Target, an acylphosphatase from Candidatus Methanollivieraceae: MRLKAMISGRVHDIGYRVFLTNIALEFGTDRFNVFNTFMEGKESVVCLIDAEEEILNALKERINTQIPDGVIIEEIKYADYKNTVPPIERCMQVLKNRRFLACENVPQQNVSFCVHQIRDLIAFSRHEIKDFVAYANL

Starting binder, a 117-residue nanobody (VHH): QVQLQESGGGLVQAGGSLRLSCKASGIISRFNFITWYRQAPGKERELVALIYSGGETNTVDSVKGRFTISRDNVQNTVYLEMNNLKPEDTAVYYCNAENVVRDEDYWGQGTQVTVSS

Modelled complex:
Amino acid sequence: MRLKAMISGRVHDIGYRVFLTNIALEFGTDRFNVFNTFMEGKESVVCLIDAEEEILNALKERINTQIPDGVIIEEIKYADYKNTVPPIERCMQVLKNRRFLACENVPQQNVSFCVHQIRDLIAFSRHEIKDFVAYANL
Amino acid sequence: QVQLQESGGGLVQAGGSLRLSCKASGIISRFNFITWYRQAPGKERELVALIYSGGETNTVDSVKGRFTISRDNVQNTVYLEMNNLKPEDTAVYYCNAENVVRDEDYWGQGTQVTVSS
């Protein structure tokens, strides 16, 4: 089943896309995409997921119950998605390449924590985690 | 409504190059991402490459290093530069523009790419 989740609130550049991707990885989801957008002028994050219904229900429950510090969720909308959901490795690579921006709004004392959350996105590649931590310590 | 028109397909020998264009009748920066798909005879349509509104790009592993997606926001055009083409790249290539939040989903009519061995 293919699902879109549209999450509005204080959700941009505070590590939320990384958090959501880690949840998808935890459930073994291999078709997942996440990106920033705006809905009626509000910060929003969209997740696209292609998985079995049981996994989708578990993801929805986690999204509703596990809200990272600094994230404020004002609204969540779910709907069917009709198009192909890309492999999760693609959004992991986009987030890795833009890691400064993914943590831009995090207070300086929390930058290391935000960078470590990105580390979990690429648990498959330990060498990439080392490179990202070195970059964040500039 | 936005209309998408693909061009640049044709017949090429293996190892050759083509550049596909997808011209939109409207502003392409309003879409969350624009995607090239392809469909070979008897196969399901498959995603090839995408470009996000912020300029980030991705390609599938089978074409990584050979295909490059890019865009020109002034001309409202998205490109797929295809190098080192192989017979398995033979397909109709489709451009898709999507705004997920607004339920906007536009498709071009496709352009044929044929790679001879």

The site spanned a strand surface of the target (Lys4, Asn33, Phe35, Thr37, Met39, Leu48), an adjoining loop (Tyr81, Asn83) and a helix (Arg90, Val94, Arg98). The nanobody met it mainly through its three variable loops, CDR1 to CDR3. Residues are numbered sequentially along each chain, without an antibody numbering scheme.

All structures and binding outcomes here were computed, not measured. Each trial changed the baseline, the best binder up to that point, and was compared with it.

## Trial 1

E98F replaced a CDR3 glutamate that hydrogen-bonded to the target's Tyr81 and Asn83 and lay against Tyr81. The swap was predicted to be highly detrimental to binding and was dropped. The variant could not be placed reliably on the target, plausibly because phenylalanine cannot make those hydrogen bonds.

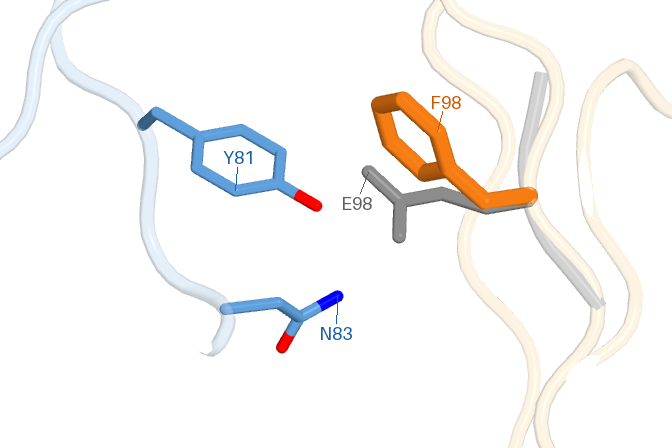
E98F laid onto the earlier pose, with the old side chain gray, the new one orange and target Tyr81 and Asn83 blue. Dashes in these pictures mark polar contacts in a single prediction; the text counts only contacts that most of the models share.

## Trial 2

T59Y, at a CDR2 threonine that grazed the target's Arg90, was combined with E98F, at the partner of target Tyr81 and Asn83. The pair yielded a binder predicted to grip far less firmly, and the baseline stood. Again no dependable pose emerged. E98F alone had done likewise, so the effect of T59Y remained unknown.

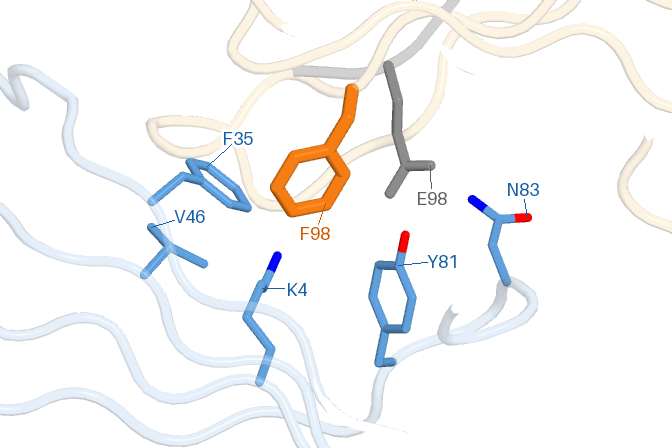
E98F with target Lys4, Phe35, Val46, Tyr81 and Asn83.

## Trial 3

V100F and V101I enlarged neighboring CDR3 valines. The first lay against the target's Lys4 and Phe35, its backbone hydrogen-bonding to Lys4, and the second touched target Met39. Together the swaps were a large predicted setback and were discarded. The pose was uncertain; crowding was a possible cause, but neither swap could be singled out.

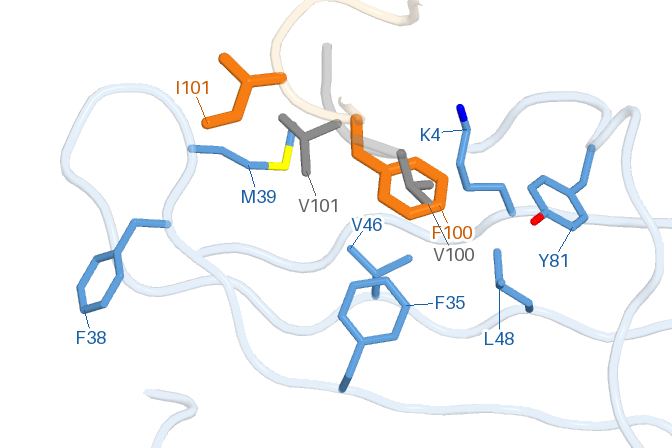
V100F and V101I with target Lys4, Phe35, Met39, Val46 and Leu48.

## Trial 4

E98P replaced the CDR3 partner of target Tyr81 and Asn83, while D103E lengthened an aspartate salt-bridged to target Lys4. The expected effect on affinity was strongly detrimental, and neither was kept. No reliable complex was obtained. Proline removes hydrogen-bonding groups and constrains the backbone, while glutamate shifts the charge outward, so either could have contributed.

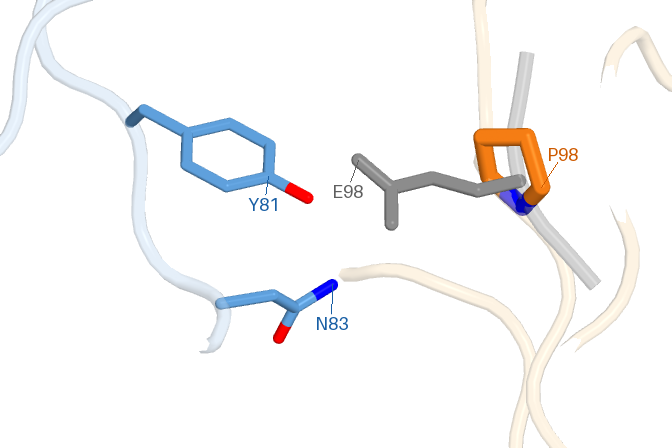
E98P laid onto the earlier pose, with target Tyr81 and Asn83.

## Trial 5

F33L shrank a CDR1 phenylalanine that rested on the target's Phe35 and Leu48. The variant's predicted binding was stronger, and it became the baseline.

Leu33 kept only the Phe35 contact. In CDR2, Ser53 gained a hydrogen bond to the backbone of target Asn36, Glu56 a salt bridge to target Arg17, and Asn58 a hydrogen bond to target Gln93. Binder Asn32 and Tyr37 lost their contacts with target Thr37 and Thr84, respectively. The binder may have settled differently, but the contacts at position 33 did not explain the gain.

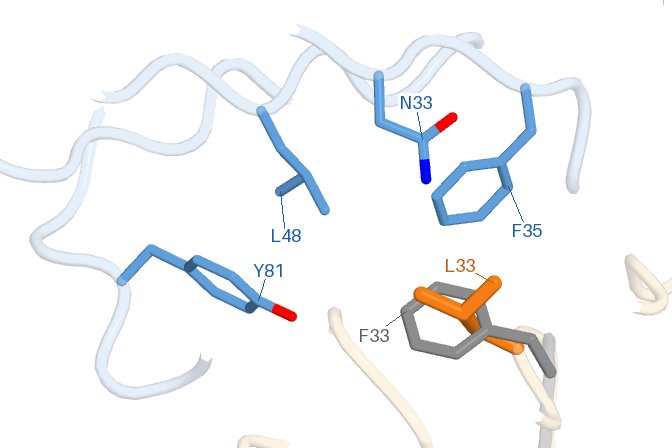
F33L with target Asn33, Phe35, Leu48 and Tyr81.

## Trial 6

S53R replaced the CDR2 serine bonded to the backbone of target Asn36. With this swap, the binder was expected to bind worse, so serine stayed. Arg53 only brushed target Thr37. Despite new contacts elsewhere, binder Glu56 lost its bridge to target Arg17, and binder Asn58 lost hydrogen bonds to target Arg90 and Gln93. The long side chain may have unsettled CDR2.

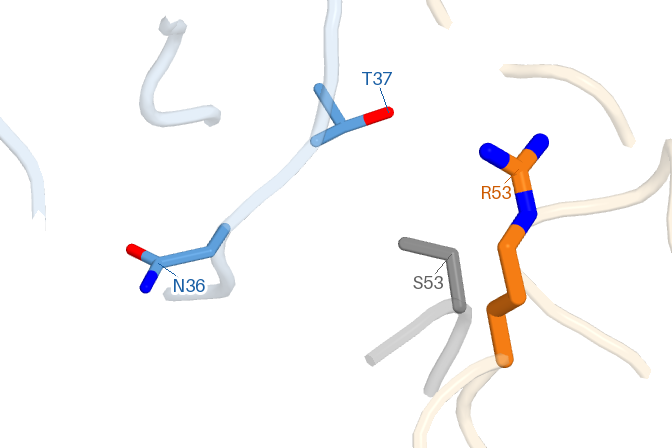
S53R with target Asn36 and Thr37.

## Trial 7

N58T altered a CDR2 asparagine that hydrogen-bonded to the target's Arg90, including its backbone, and Gln93, and packed against Arg90 and Val94. The swap was predicted to benefit binding and was carried forward. Threonine preserved all these contacts, and the backbone of binder Thr59 gained a hydrogen bond to target Gln93. A branched side chain that favors an extended backbone may have steadied this segment against the helix.

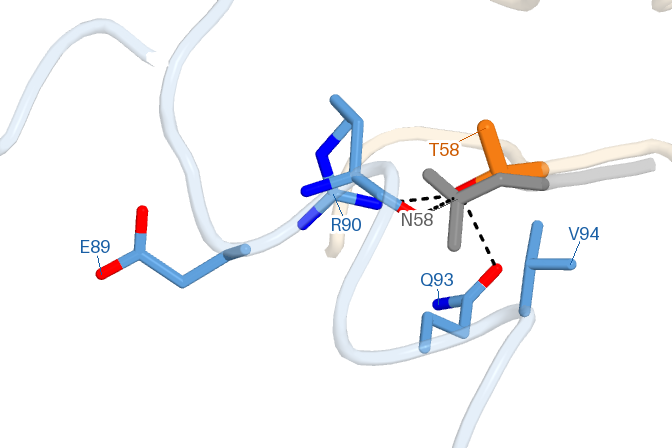
N58T with target Glu89, Arg90, Gln93 and Val94.

## Trial 8

L33F restored phenylalanine where the CDR1 leucine now only skimmed the target's Asn33, Phe35, Leu48 and Tyr81. N96G removed a CDR3 side chain with no lasting target contact. The resulting binder was predicted to grip about as firmly, leaving the baseline unchanged.

Phe33 packed against target Phe35 and Leu48, and binder Val100 also reached Leu48, while Gly96 stayed unengaged. Hydrogen bonds from binder Ser53 to target Asn36 and binder Asp105 to target Asn83 disappeared, perhaps offsetting the added packing.

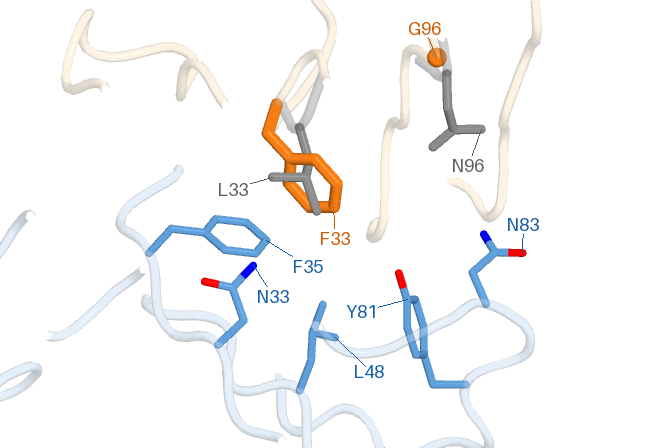
L33F and N96G with target Asn33, Phe35, Leu48, Tyr81 and Asn83.

## Trial 9

T57K placed a positive charge at a CDR2 position that grazed the target's Gln93 and Val94. The change was roughly neutral for predicted binding and was not adopted. Lys57 only brushed Val94, and binder Ser53 lost its bond to target Asn36. Position 57 probably lay too far from the target to matter much.

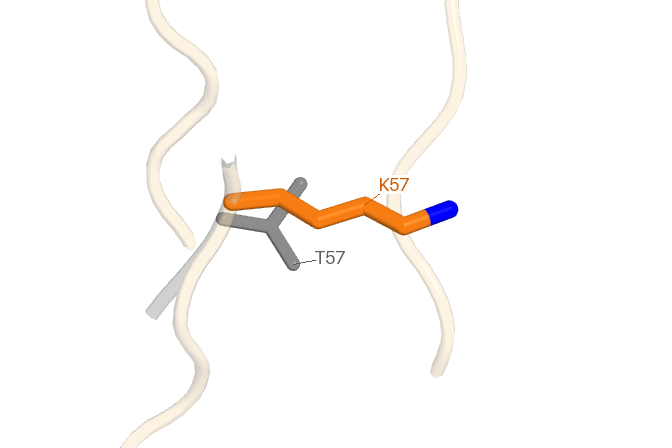
T57K, with no target residue close enough to draw.

## Trial 10

E98Y replaced the CDR3 glutamate that hydrogen-bonded to and packed against the target's Tyr81 and Asn83. The expected effect on affinity was severely detrimental, and glutamate stayed. Tyr98 still touched Tyr81 and bonded to target Lys4, but both original hydrogen bonds were gone. Binder Val100 gained packing with target Met6 and Val46, and binder Ser53 lost its Asn36 bond. Even a polar ring apparently could not substitute for the carboxylate.

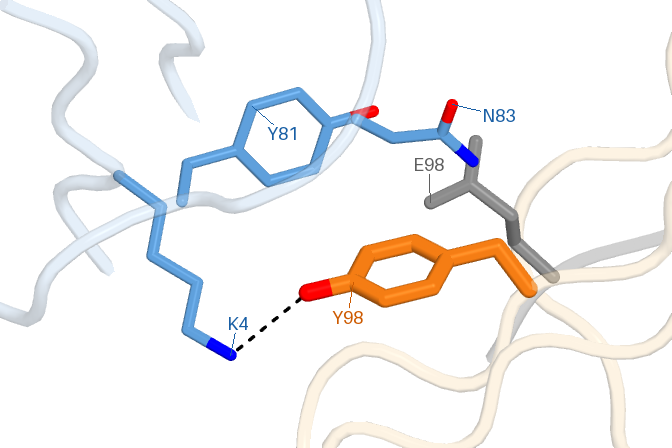
E98Y with target Lys4, Tyr81 and Asn83.

## Trial 11

T57R changed the CDR2 threonine lying at the edge of target Gln93 and Val94. The variant's computed binding was about on par with the baseline, which was retained. Like lysine, arginine merely grazed Val94, again suggesting a peripheral position.

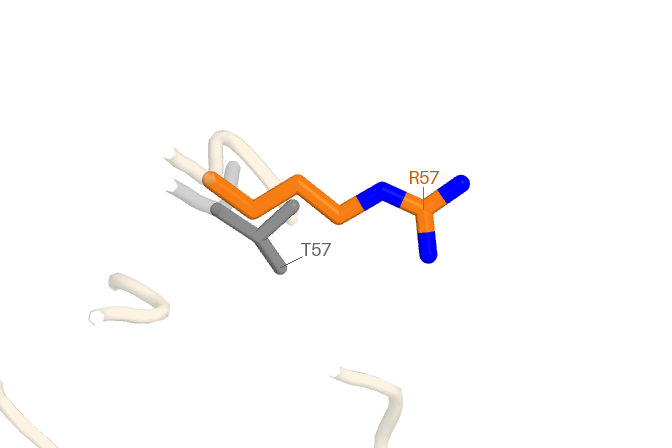
T57R, with no target residue close enough to draw.

## Trial 12

L50I reshaped a CDR2 leucine lying against the target's Arg90, and V101I extended the CDR3 valine on target Met39. With both swaps, the binder was expected to bind better, and it became the baseline.

Each kept its partner, with Ile50 also reaching target Pro86 and Ile101 target Met6. Fuller hydrophobic packing probably outweighed a lost salt bridge between binder Asp61 and target Arg90, though the credit could not be divided. The result also pointed to V100F as the likelier problem in trial 3.

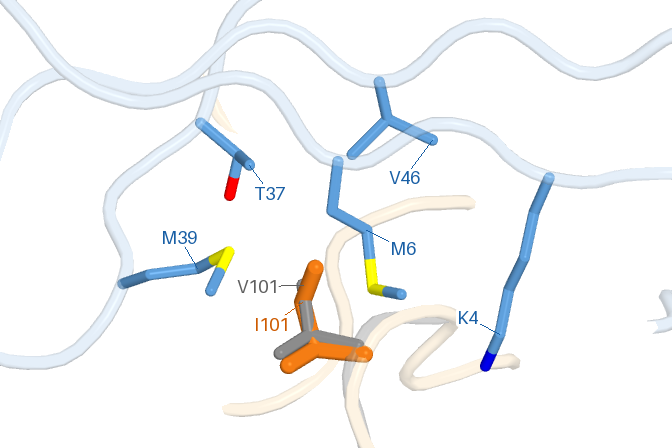
V101I with target Lys4, Met6, Thr37, Met39 and Val46.

## Trial 13

Y52W and S53H enlarged adjacent CDR2 residues. Tyr52 hydrogen-bonded to the target's Asn33 and packed against Asn33, Phe35 and Val94; Ser53 bonded to target Thr37 and the Asn36 backbone. The pair was predicted to be highly detrimental and was dropped.

Trp52 retained the packing without the hydrogen bond, and His53 made no stable contact. Binder Leu47 and Ile50 left target Arg90 and binder Thr58 lost its bond to that residue's backbone, although binder Asp61 regained its bridge. The combined bulk may have displaced CDR2.

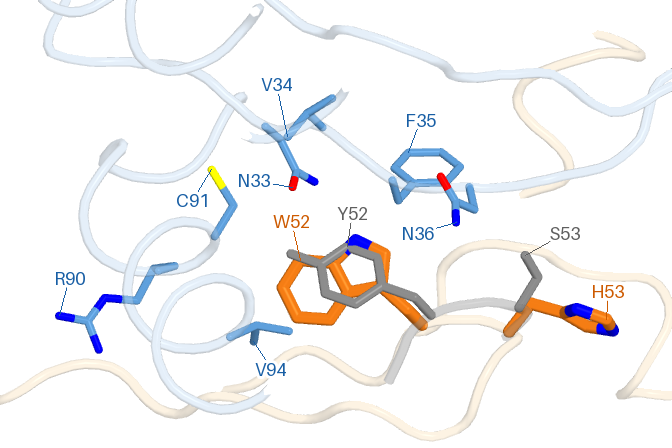
Y52W and S53H with target Asn33, Phe35, Asn36, Arg90 and Val94.

## Trial 14

N32S shortened a CDR1 residue resting on the target's Phe35, and Y52D replaced the CDR2 ring spanning target Asn33, Phe35 and Val94. This yielded a binder predicted to grip far less firmly, and the baseline stood.

Both new residues touched Phe35, but Asp52 reached neither Asn33 nor Val94. Other losses included binder Glu56's bridge to target Arg17 and binder Thr58's bond to the Arg90 backbone. Exchanging a ring for a charge beside hydrophobic residues was a plausible cause, although Y52D was not tested alone.

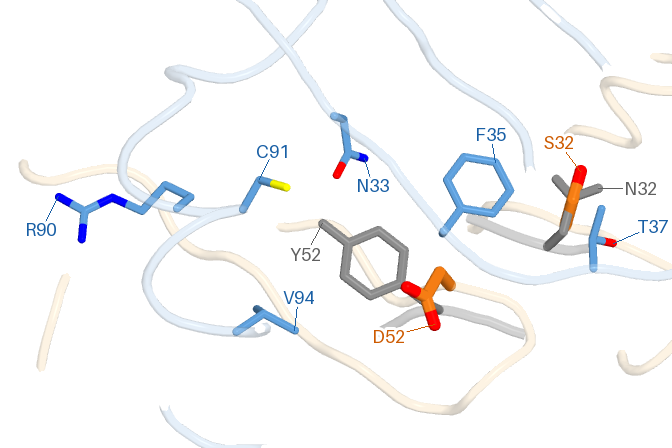
Y52D and N32S with target Asn33, Phe35, Thr37, Arg90 and Val94.

## Trial 15

V100W enlarged the CDR3 valine that lay against the target's Phe35 and Tyr81 and bonded through its backbone to target Lys4. It was a large predicted setback and was discarded. Trp100 packed against target Lys4, Phe35 and Val46, but the backbone bond vanished. Binder Leu47 and Ile50 left target Arg90, while binder Tyr37 engaged target Thr84, suggesting that the bulky ring shifted the whole nanobody.

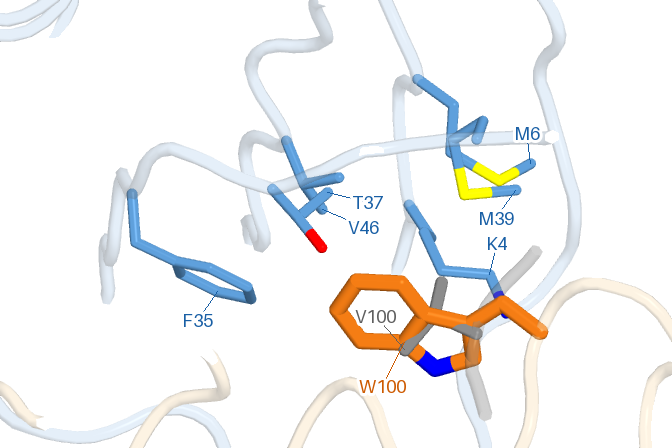
V100W, with the old binder laid onto the new pose, near target Lys4, Met6, Phe35 and Val46.

## Trial 16

L33F, now alone, replaced the CDR1 leucine that skimmed the target's Asn33, Phe35, Leu48 and Tyr81. Little effect on affinity was expected, and leucine stayed. As in trial 8, packing on Phe35 and Leu48 returned while the binder's Ser53 and Asp105 lost their bonds to target Asn36 and Asn83. Leucine's earlier advantage thus seemed to depend on the surrounding sequence.

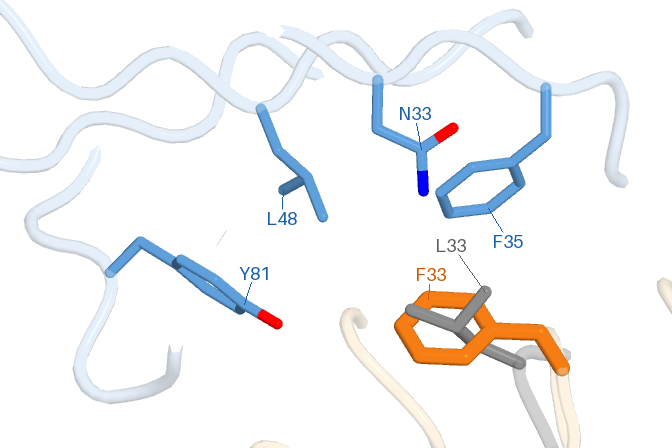
L33F with target Asn33, Phe35, Leu48 and Tyr81.

## Trial 17

D103Y replaced the CDR3 aspartate salt-bridged to the target's Lys4. The variant's predicted binding was weaker, and it was not kept. Tyr103 packed against target Lys4 and Ala79, and binder Val60 left target Arg90. The new packing and contacts gained elsewhere apparently did not repay the lost charge pair.

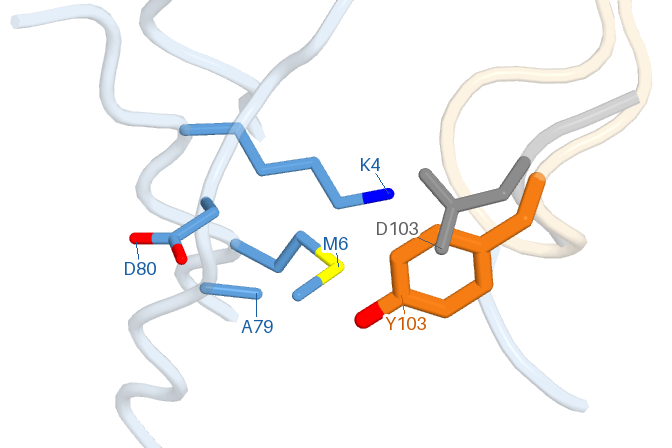
D103Y with target Lys4, Met6, Ala79 and Asp80.

## Final design and target preferences

The best design carried F33L, L50I, N58T and V101I. It had a confidently modelled interface and was predicted to bind far better than the starting nanobody.

Final sequence: QVQLQESGGGLVQAGGSLRLSCKASGIISRFNLITWYRQAPGKERELVAIIYSGGETTTVDSVKGRFTISRDNVQNTVYLEMNNLKPEDTAVYYCNAENVIRDEDYWGQGTQVTVSS

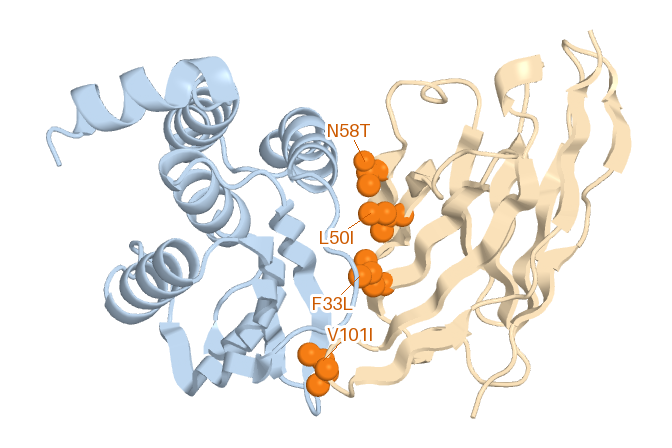
The final complex, with the target pale blue, the binder pale orange and side chains differing from the start as orange spheres.

In CDR3, the predictions favored acidic residues, with Glu98 facing the target's Tyr81 and Asn83 and Asp103 facing its Lys4. Compact hydrophobic side chains suited the positions between them: Val100 on target Phe35, and Ile101 on target Met6 and Met39.

In CDR2, they favored Tyr52 across target Asn33, Phe35 and Val94, a small polar Ser53 beside target Asn36, and Thr58 against target Arg90 and Gln93. Ile50, introduced with Ile101, covered target Pro86 and Arg90. Binder Glu56 paired with target Arg17 and Arg98 but was never varied.

Binder position 57 tolerated long basic residues, and position 33 ultimately accepted leucine or phenylalanine. The predictions argued against aromatic rings at binder positions 98, 100 and 103, bulk at 53 and, less certainly, replacing Tyr52.